A histidine, whose ring can both hydrogen-bond and pack against nonpolar side chains, stands out on the helix at the heart of this site. The target is translation initiation factor IF-3 from an unclassified Armatimonadota bacterium, possibly just one domain of it, and the binder is a 66-residue minibinder.

Target sequence: MRLCKTRDRRRRSIEREARINDRIRVREVRLIGANGEQLGVVPTREALARAQEAALDLVEIAPTAAPPVCKIMDYGRFKFEQSKKDRDAQRKSRAGDLKGMRMSPKIGEHDFQVKARRVKEFLQEGNKVRVAMWFRGREMAHPKVGEVLLVRLAHLVADVGTVEGTPKLEGRNMIMILAPRKGHGP

Starting design: GLEEELEELQEIYDEAYEVYMEAKNEFERQGPMDPNERKILRMWERLLAGLEEEIDEAMIEIERAQ

Predicted complex (target, then binder):
């Protein structure tokens, strides 16, 4: 019973777009004040009134709790800062990373060139690239078909990348590691 | 079959050899090769040698099977 799409399903739609103010329909909430003070379980109408008096929003931060947990805050500012934090974390995690690229021994020329350009972009950004040639069934009888493509890729990106790990067959995959060329990149 | 396998290997070899020669000529034309370019050519050379061995083995197998 594995679900390929179970990753972050709890956080997908509902948690990214929190219910605020009039969208909170439960009778009672556990209220957290703007300064983080625990105000206990209060009627939702009272929580809304307090948020309005402070010229802030009532934001449902834990909808699955019983009762749901709500906090008084400036939701617009929160979303803006969270978006900036996510972009910054994404940018940092990309720099100096090991990027993945997968291809098939039966890849067409157009798709091969598309993937080669993406590999070149990763290398220009300062990332290593793990290129995986994925073999299926009888393709394992001739792994050198995939090796030809990997060595050809290494040649195509030689101006911006170097071969750190030469092609090696690991199970059903042939793996090559490319690193950014010294003196090229950011 | 065995003859189809041999033909496939020969096609792979011919394509690989053409690309190898083009790369070799390009690298040599640009002046002294750097270590990465030499590594790439050595990877091609090992790949071609391995294909030659597979082709030779396939021809032997065809001869045995008649």
């Amino acid at each position: 019973m594995r679900l390929c799409k179970t990753r972050d399903r709890r956080r997908r739609s509902i948690e990214r777009e929190a219910r605020i103010n009039d969208r909170i329909r439960v009778r009672e909430v556990r209220l957290i004040g703007a300064n983080g003070e625990q105000l206990g379980v209060v009627p939702t109408r009272e929580a809304l009134a307090r948020a309005q008096e402070a010229a802030l929003d009532l934001v449902e931060i834990a909808p699955t709790a019983a009762p749901p947990v709500c906090k008084i805050m400036d939701y617009g500012r929160f979303k803006f800062e969270q978006s900036k934090k996510d972009r910054d974390a994404q940018r940092k995690s990309r720099a100096g990373d090991l990027k993945g690229m997968r291809m098939s021994p039966k890849i067409g020329e157009h798709d091969f060139q598309v993937k080669a350009r993406r590999v070149k972009e990763f290398l220009q950004e300062g990332n290593k690239v793990r290129v995986a040639m994925w073999f299926r069934g009888r393709e394992m009888a001739h792994p050198k078909v995939g090796e030809v493509l990997l060595v050809r890729l290494a040649h195509l990106v030689a101006d911006v990348g170097t071969v750190e790990g030469t092609p090696k067959l690991e199970g059903r995959n042939m793996i090559m590691i490319l690193a950014p060329r010294k003196g090229h990149g950011p | 079959g065995l003859e189809e396998e041999l033909e496939e290997l020969q096609e792979i070899y011919d394509e690989a050899y053409e690309v190898y020669m083009e790369a070799k000529n390009e690298f040599e034309r640009q002046g002294p090769m750097d270590p990465n370019e030499r590594k790439i050519l050595r990877m091609w050379e090992r790949l071609l040698a391995g294909l030659e061995e597979e082709i030779d083995e396939a021809m032997i197998e065809i001869e045995r099977a008649q």

Every structure and every effect on binding described here comes from computation, not from experiment.

That histidine is the target's His155, which meets the binder's Ala23, Glu26, Phe27 and Ile40. Throughout, residues numbered above 140 belong to the target and the rest to the binder. Each round mutates the working design, the best so far, and is compared with it.

## Round 1

What does Leu47Gln do in the binder's second helix?

Result: Predicted binding is greatly reduced. Leu47 packs against Lys144, Glu147 and Val148, whereas the variant cannot be placed with confidence. A polar amide probably suits this patch of side-chain carbons poorly.

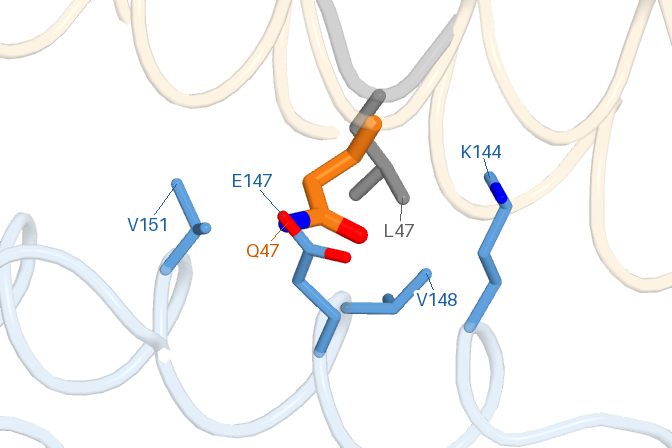
Leu47Gln is laid onto the earlier pose near Lys144, Glu147, Val148 and Val151, with the old side chain gray, the new one orange and target residues blue. Here and below, any dashes link polar atoms that lie close in one sampled model; a bond that most other predictions lack is treated as absent in the text.

## Round 2

How do Glu5Tyr and Leu47Phe fare together?

Result: The pair scores far below the working design. Glu5, in the first helix, rests against His142, and Leu47 against the target helix. With both rings in place, no reliable pose emerges. Crowding is plausible, but neither mutation can be blamed individually.

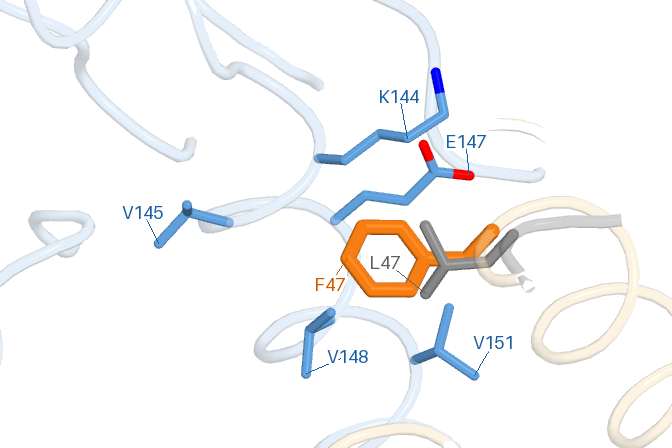
Leu47Phe is overlaid on the earlier pose beside Lys144, Val145, Glu147, Val148 and Val151.

## Round 3

What follows from Ala16Val in the first helix?

Result: Predicted binding is essentially unchanged. Alanine only grazes Val148, while the larger valine packs against it. The added contact brings no clear benefit, so Ala16 stays.

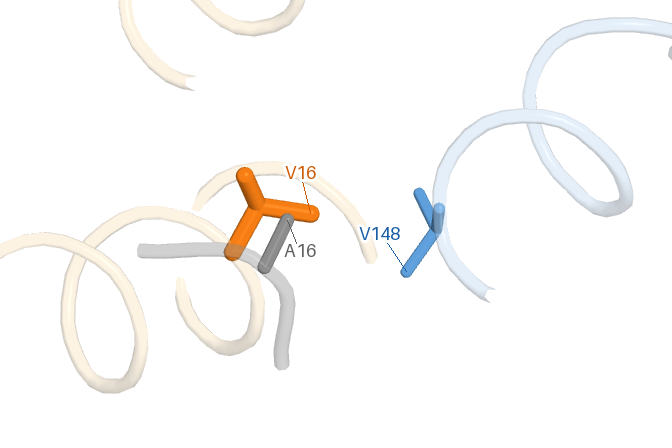
Ala16Val is shown beside Val148.

## Round 4

What is the effect of Leu47Thr?

Result: The variant is predicted to bind worse, and its pose is uncertain. Threonine is shorter and more polar than leucine, so it may cover Lys144, Glu147 and Val148 less well.

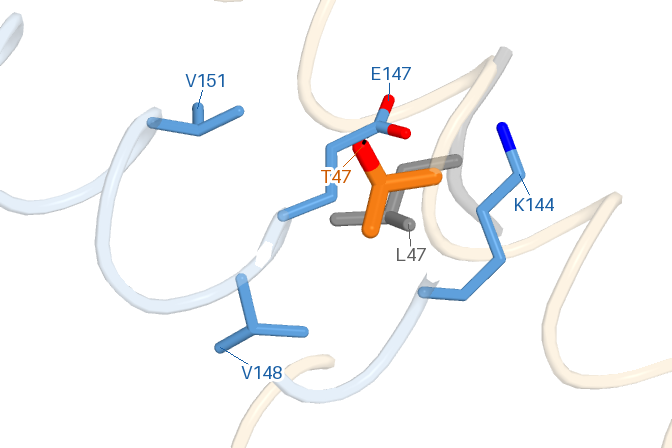
Leu47Thr is shown with Lys144, Glu147, Val148 and Val151.

## Round 5

Does Glu5Ser make a difference?

Result: It is predicted to be harmless, with no real gain. Glutamate lies against His142 and the shorter serine hardly reaches it, suggesting that this contact matters little. Glu5 is retained.

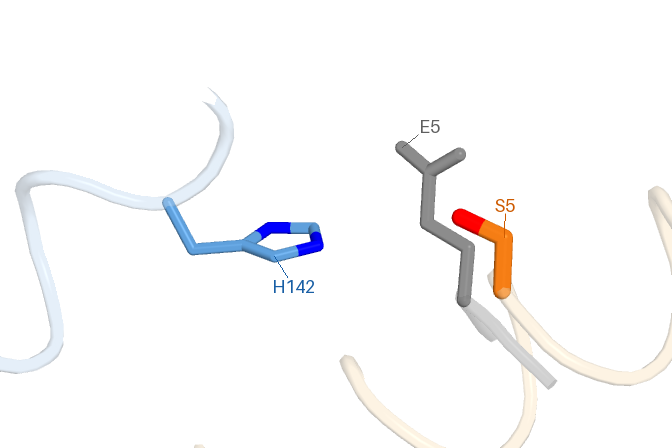
Glu5Ser is shown next to His142.

## Round 6

What happens with Leu9Tyr in the first helix?

Result: The variant is inferior by the score. Leu9 only brushes His142, yet tyrosine leaves the binder without a dependable pose. So faint a contact does not explain the loss.

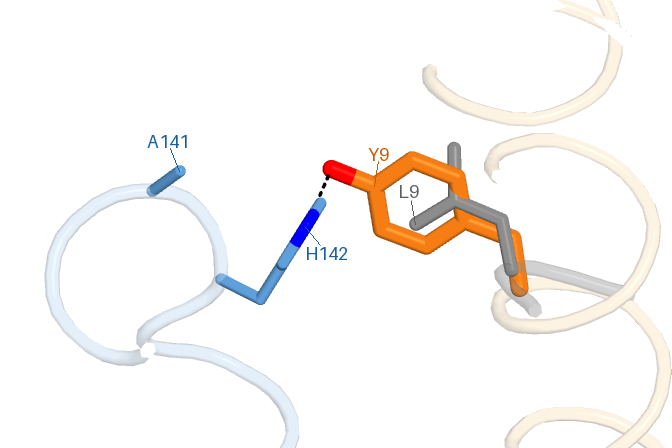
Leu9Tyr is shown near Ala141 and His142.

## Round 7

How does the design respond to Leu9Gln with Glu54Gln?

Result: Predicted binding is sharply reduced. Leu9 skims His142, and Glu54, in the second helix, forms a salt bridge with Lys144. The variant has no trustworthy pose. Losing the charge, the nonpolar leucine or both could be responsible.

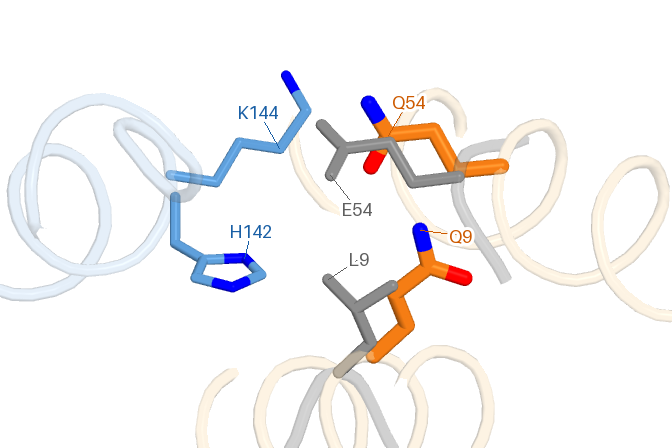
Glu54Gln and Leu9Gln are shown with His142 and Lys144.

## Round 8

What comes of Ile12Val in the first helix?

Result: The variant is predicted to bind far better and becomes the working design. Isoleucine packs against Val145, while valine meets both Val145 and Val148. Ala16 also settles against Val148, and Glu54 gains a hydrogen bond to His142. Removing one carbon may let the helices sit more snugly.

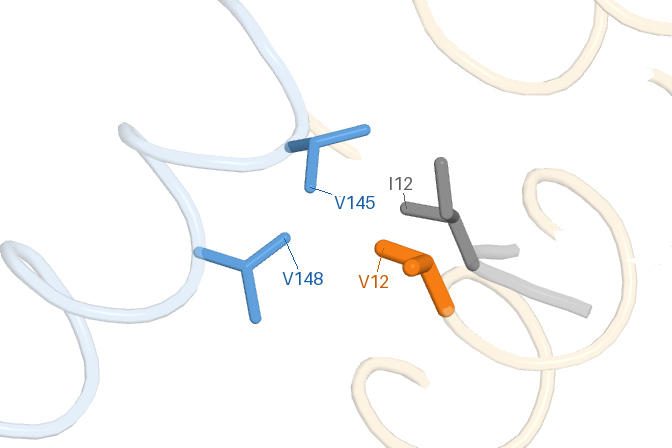
Ile12Val is shown against Val145 and Val148.

## Round 9

How does Leu9Tyr behave alongside Val12?

Result: It scores far below the working design. Leu9 now packs against His142, while the tyrosine variant again cannot be positioned reliably. The bulky ring may not fit here, whichever residue occupies position 12.

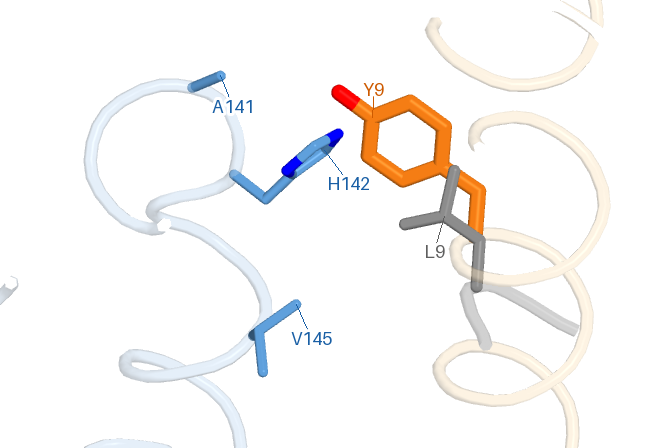
Leu9Tyr is shown with Ala141, His142 and Val145.

## Round 10

What does Val19Phe bring to the first helix?

Result: Predicted binding is greatly improved, and Phe19 is carried forward. Valine scarcely reaches Arg152 and His155, whereas phenylalanine packs against Val148 and Arg152. The ring probably fills a gap, with the nonpolar valine and the long arginine side chain both offering surfaces to rest on.

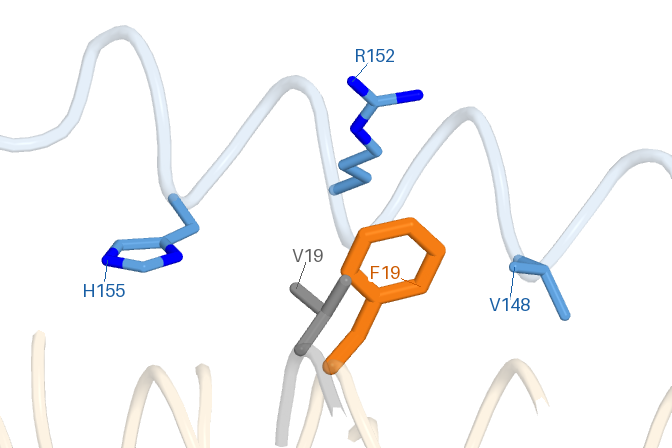
Val19Phe is shown among Val148, Arg152 and His155.

## Round 11

What is the effect of Met43Leu in the second helix?

Result: The mutation is predicted to be harmful. Methionine touches Val151, Val163, Thr166 and Pro167, and leucine misses Pro167. Asn36 trades its hydrogen bond to the Val163 backbone for bonds to Thr162 and the Ala158 backbone, Lys39 gains one to the Gly165 backbone, and Ile40 leaves Ala154. Methionine's slender, flexible chain may fit the hollow better.

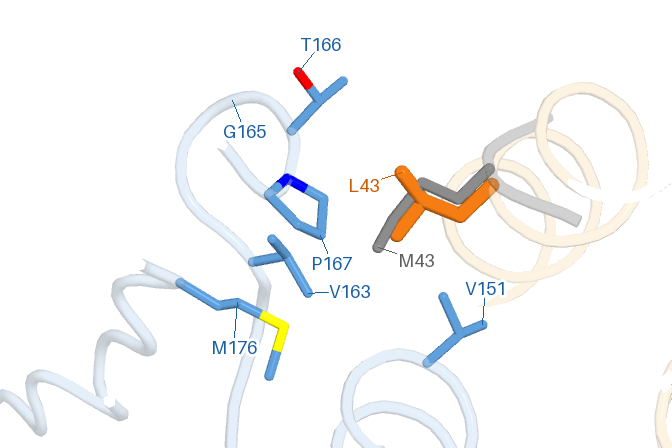
Met43Leu is shown with Val151, Val163, Gly165, Thr166, Pro167 and Met176.

## Round 12

And Met43Trp?

Result: This variant is inferior by the score. Tryptophan keeps Val151, Val163 and Pro167, adds Glu147, Leu150 and Met176, and hydrogen-bonds to Glu147. However, it gives up Thr166, and Lys39 stops packing against Val163. As with leucine, shape seems to matter more than added contacts.

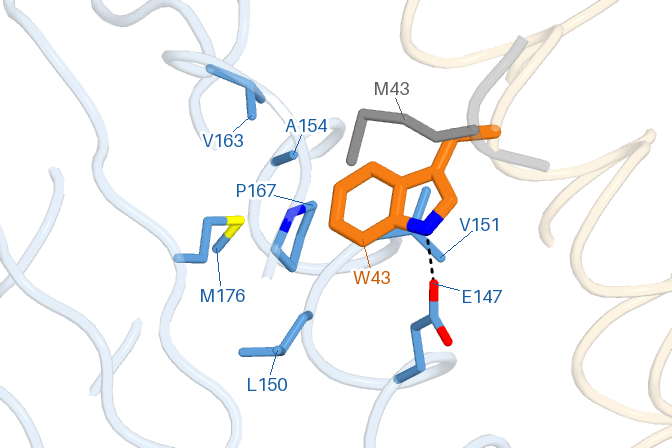
Met43Trp is shown with Glu147, Leu150, Val151, Ala154, Val163, Pro167 and Met176.

## Round 13

What does Asn36Phe do at the start of the second helix?

Result: The variant is predicted to bind much worse. Asparagine packs against Thr162 and hydrogen-bonds to the backbone of Gly161 and Val163 in a target strand. Phenylalanine touches Thr162 and Arg181 but cannot make those bonds, probably leaving backbone groups unsatisfied.

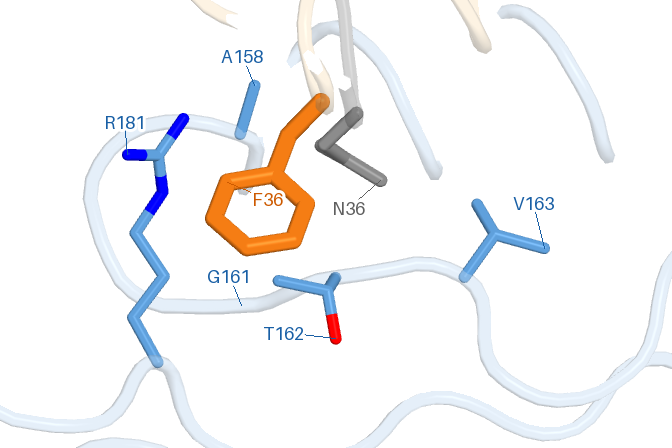
Asn36Phe is shown near Ala158, Gly161, Thr162, Val163 and Arg181.

## Round 14

How do Glu8Ile, in the first helix, and Trp44Phe, in the second, perform together?

Result: The pair is superior by the score, and both join the working design. Ile8 packs against His142, which glutamate hardly touches. Phe44 keeps tryptophan's contact with Val151 but drops Val148 and Arg152, both still covered by Phe19. Phe27 also gains Ala158. Better packing at His142 or less crowding near Phe19 could explain the gain, but neither mutation is tested alone.

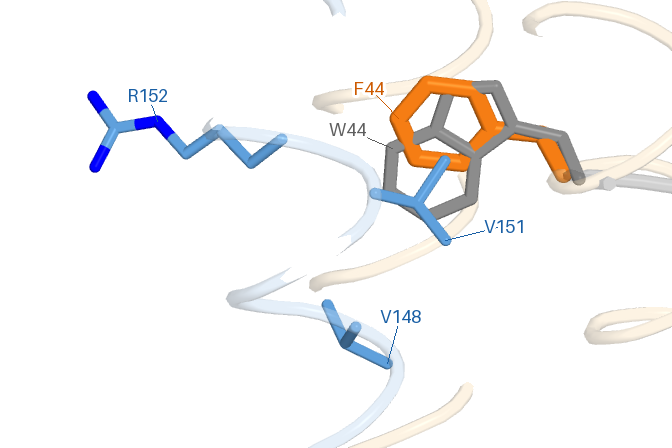
Trp44Phe is shown with Val148, Val151 and Arg152.

## Round 15

What happens with Asn36Val?

Result: Predicted binding is reduced. Valine packs against Thr162 and Arg181, and Ile40 gains Ala158, but the hydrogen bonds to Gly161 and Val163 disappear. Since valine is much smaller than phenylalanine, the missing amide is a likelier shared cause than bulk.

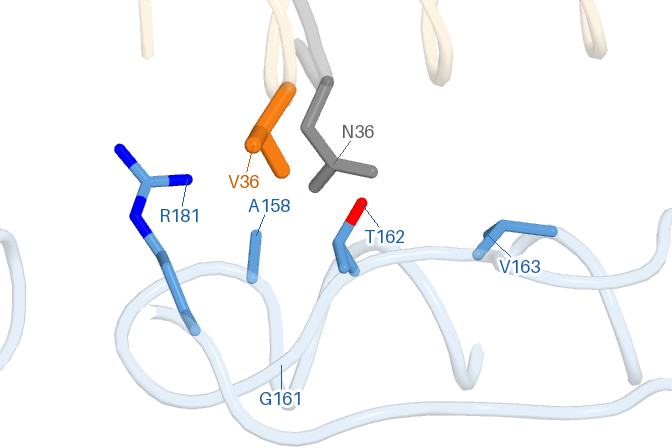
Asn36Val is shown near Ala158, Gly161, Thr162, Val163 and Arg181.

## Round 16

What if Val12Thr accompanies Asn36Val?

Result: The pair scores about level with the working design, and neither mutation is kept. Thr12 meets Val145 just as the similarly shaped valine does, Val36 again swaps backbone bonds for contact with Arg181, and Glu15 now packs against Val148. Thr12 seems to offset the cost of Val36, though the contacts do not clearly show how.

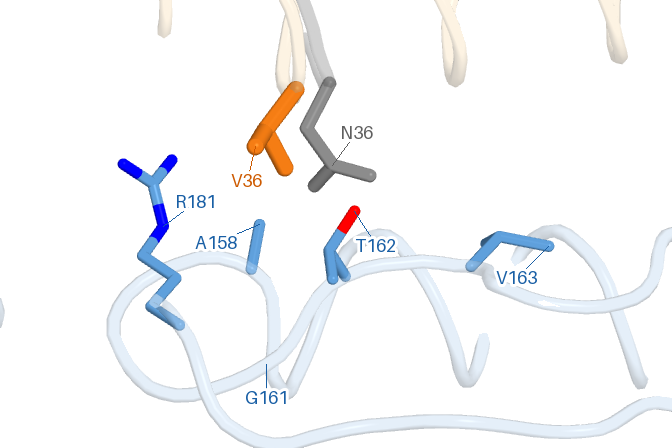
Asn36Val from the paired variant is shown with Ala158, Gly161, Thr162, Val163 and Arg181.

## Round 17

Does Glu54Asp change anything?

Result: Predicted binding is about the same. The shorter aspartate preserves the salt bridge with Lys144, so either length of acid appears to serve. Glu54 remains.

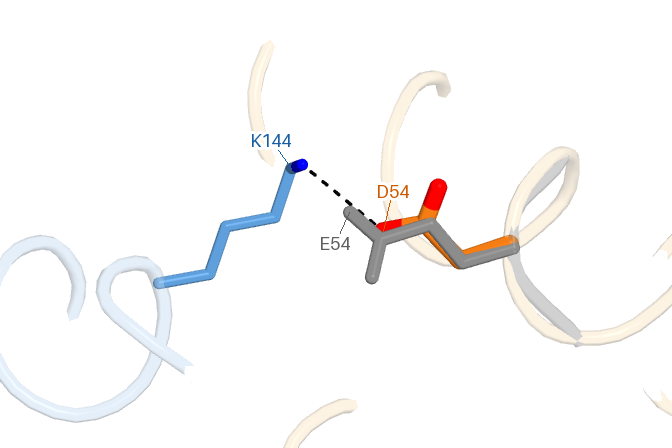
Glu54Asp is shown beside Lys144.

## The final design

The best design is the one from round 14, carrying Glu8Ile, Ile12Val, Val19Phe and Trp44Phe. It scores far above the start, and its interface is predicted with confidence.

Final sequence: GLEEELEILQEVYDEAYEFYMEAKNEFERQGPMDPNERKILRMFERLLAGLEEEIDEAMIEIERAQ

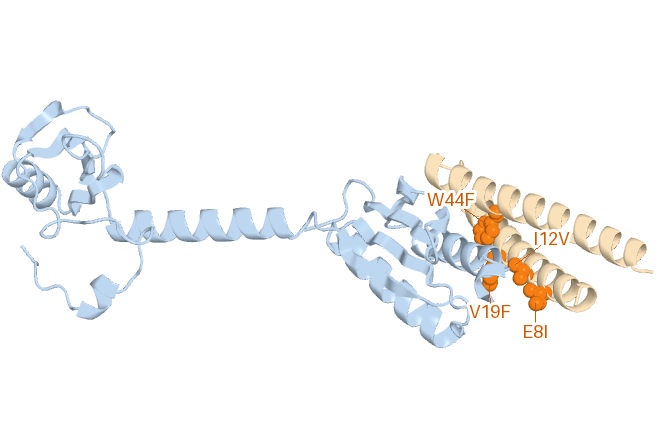
The whole final complex shows the target in pale blue and the binder in pale orange, with side chains that differ from the start as orange spheres.

## What the target wants

The predictions favor closely fitted nonpolar side chains along the target helix. The clearest gains come from a compact valine at binder position 12, against Val145, and a phenylalanine at 19, over Val148 and Arg152. Ile8 and Phe44 are favored as a pair. Leucine is preferred at 9 and 47, as is a flexible methionine at 43, reaching from Val151 to Pro167.

At the edges, the predictions favor Asn36 bonding to the strand backbone, and either acid serves at 54, opposite Lys144. The contacts around His155 and the salt bridge from Asp34 to Arg181 persist, though no round tests them directly. Positions 5 and 16 tolerate the modest changes tried.

The changes to avoid are polar residues at 47, tyrosine at 9, leucine or tryptophan at 43, and a nonpolar replacement for Asn36 on its own. Across this site, extra contacts help predicted binding only when the side chain also appears to fit.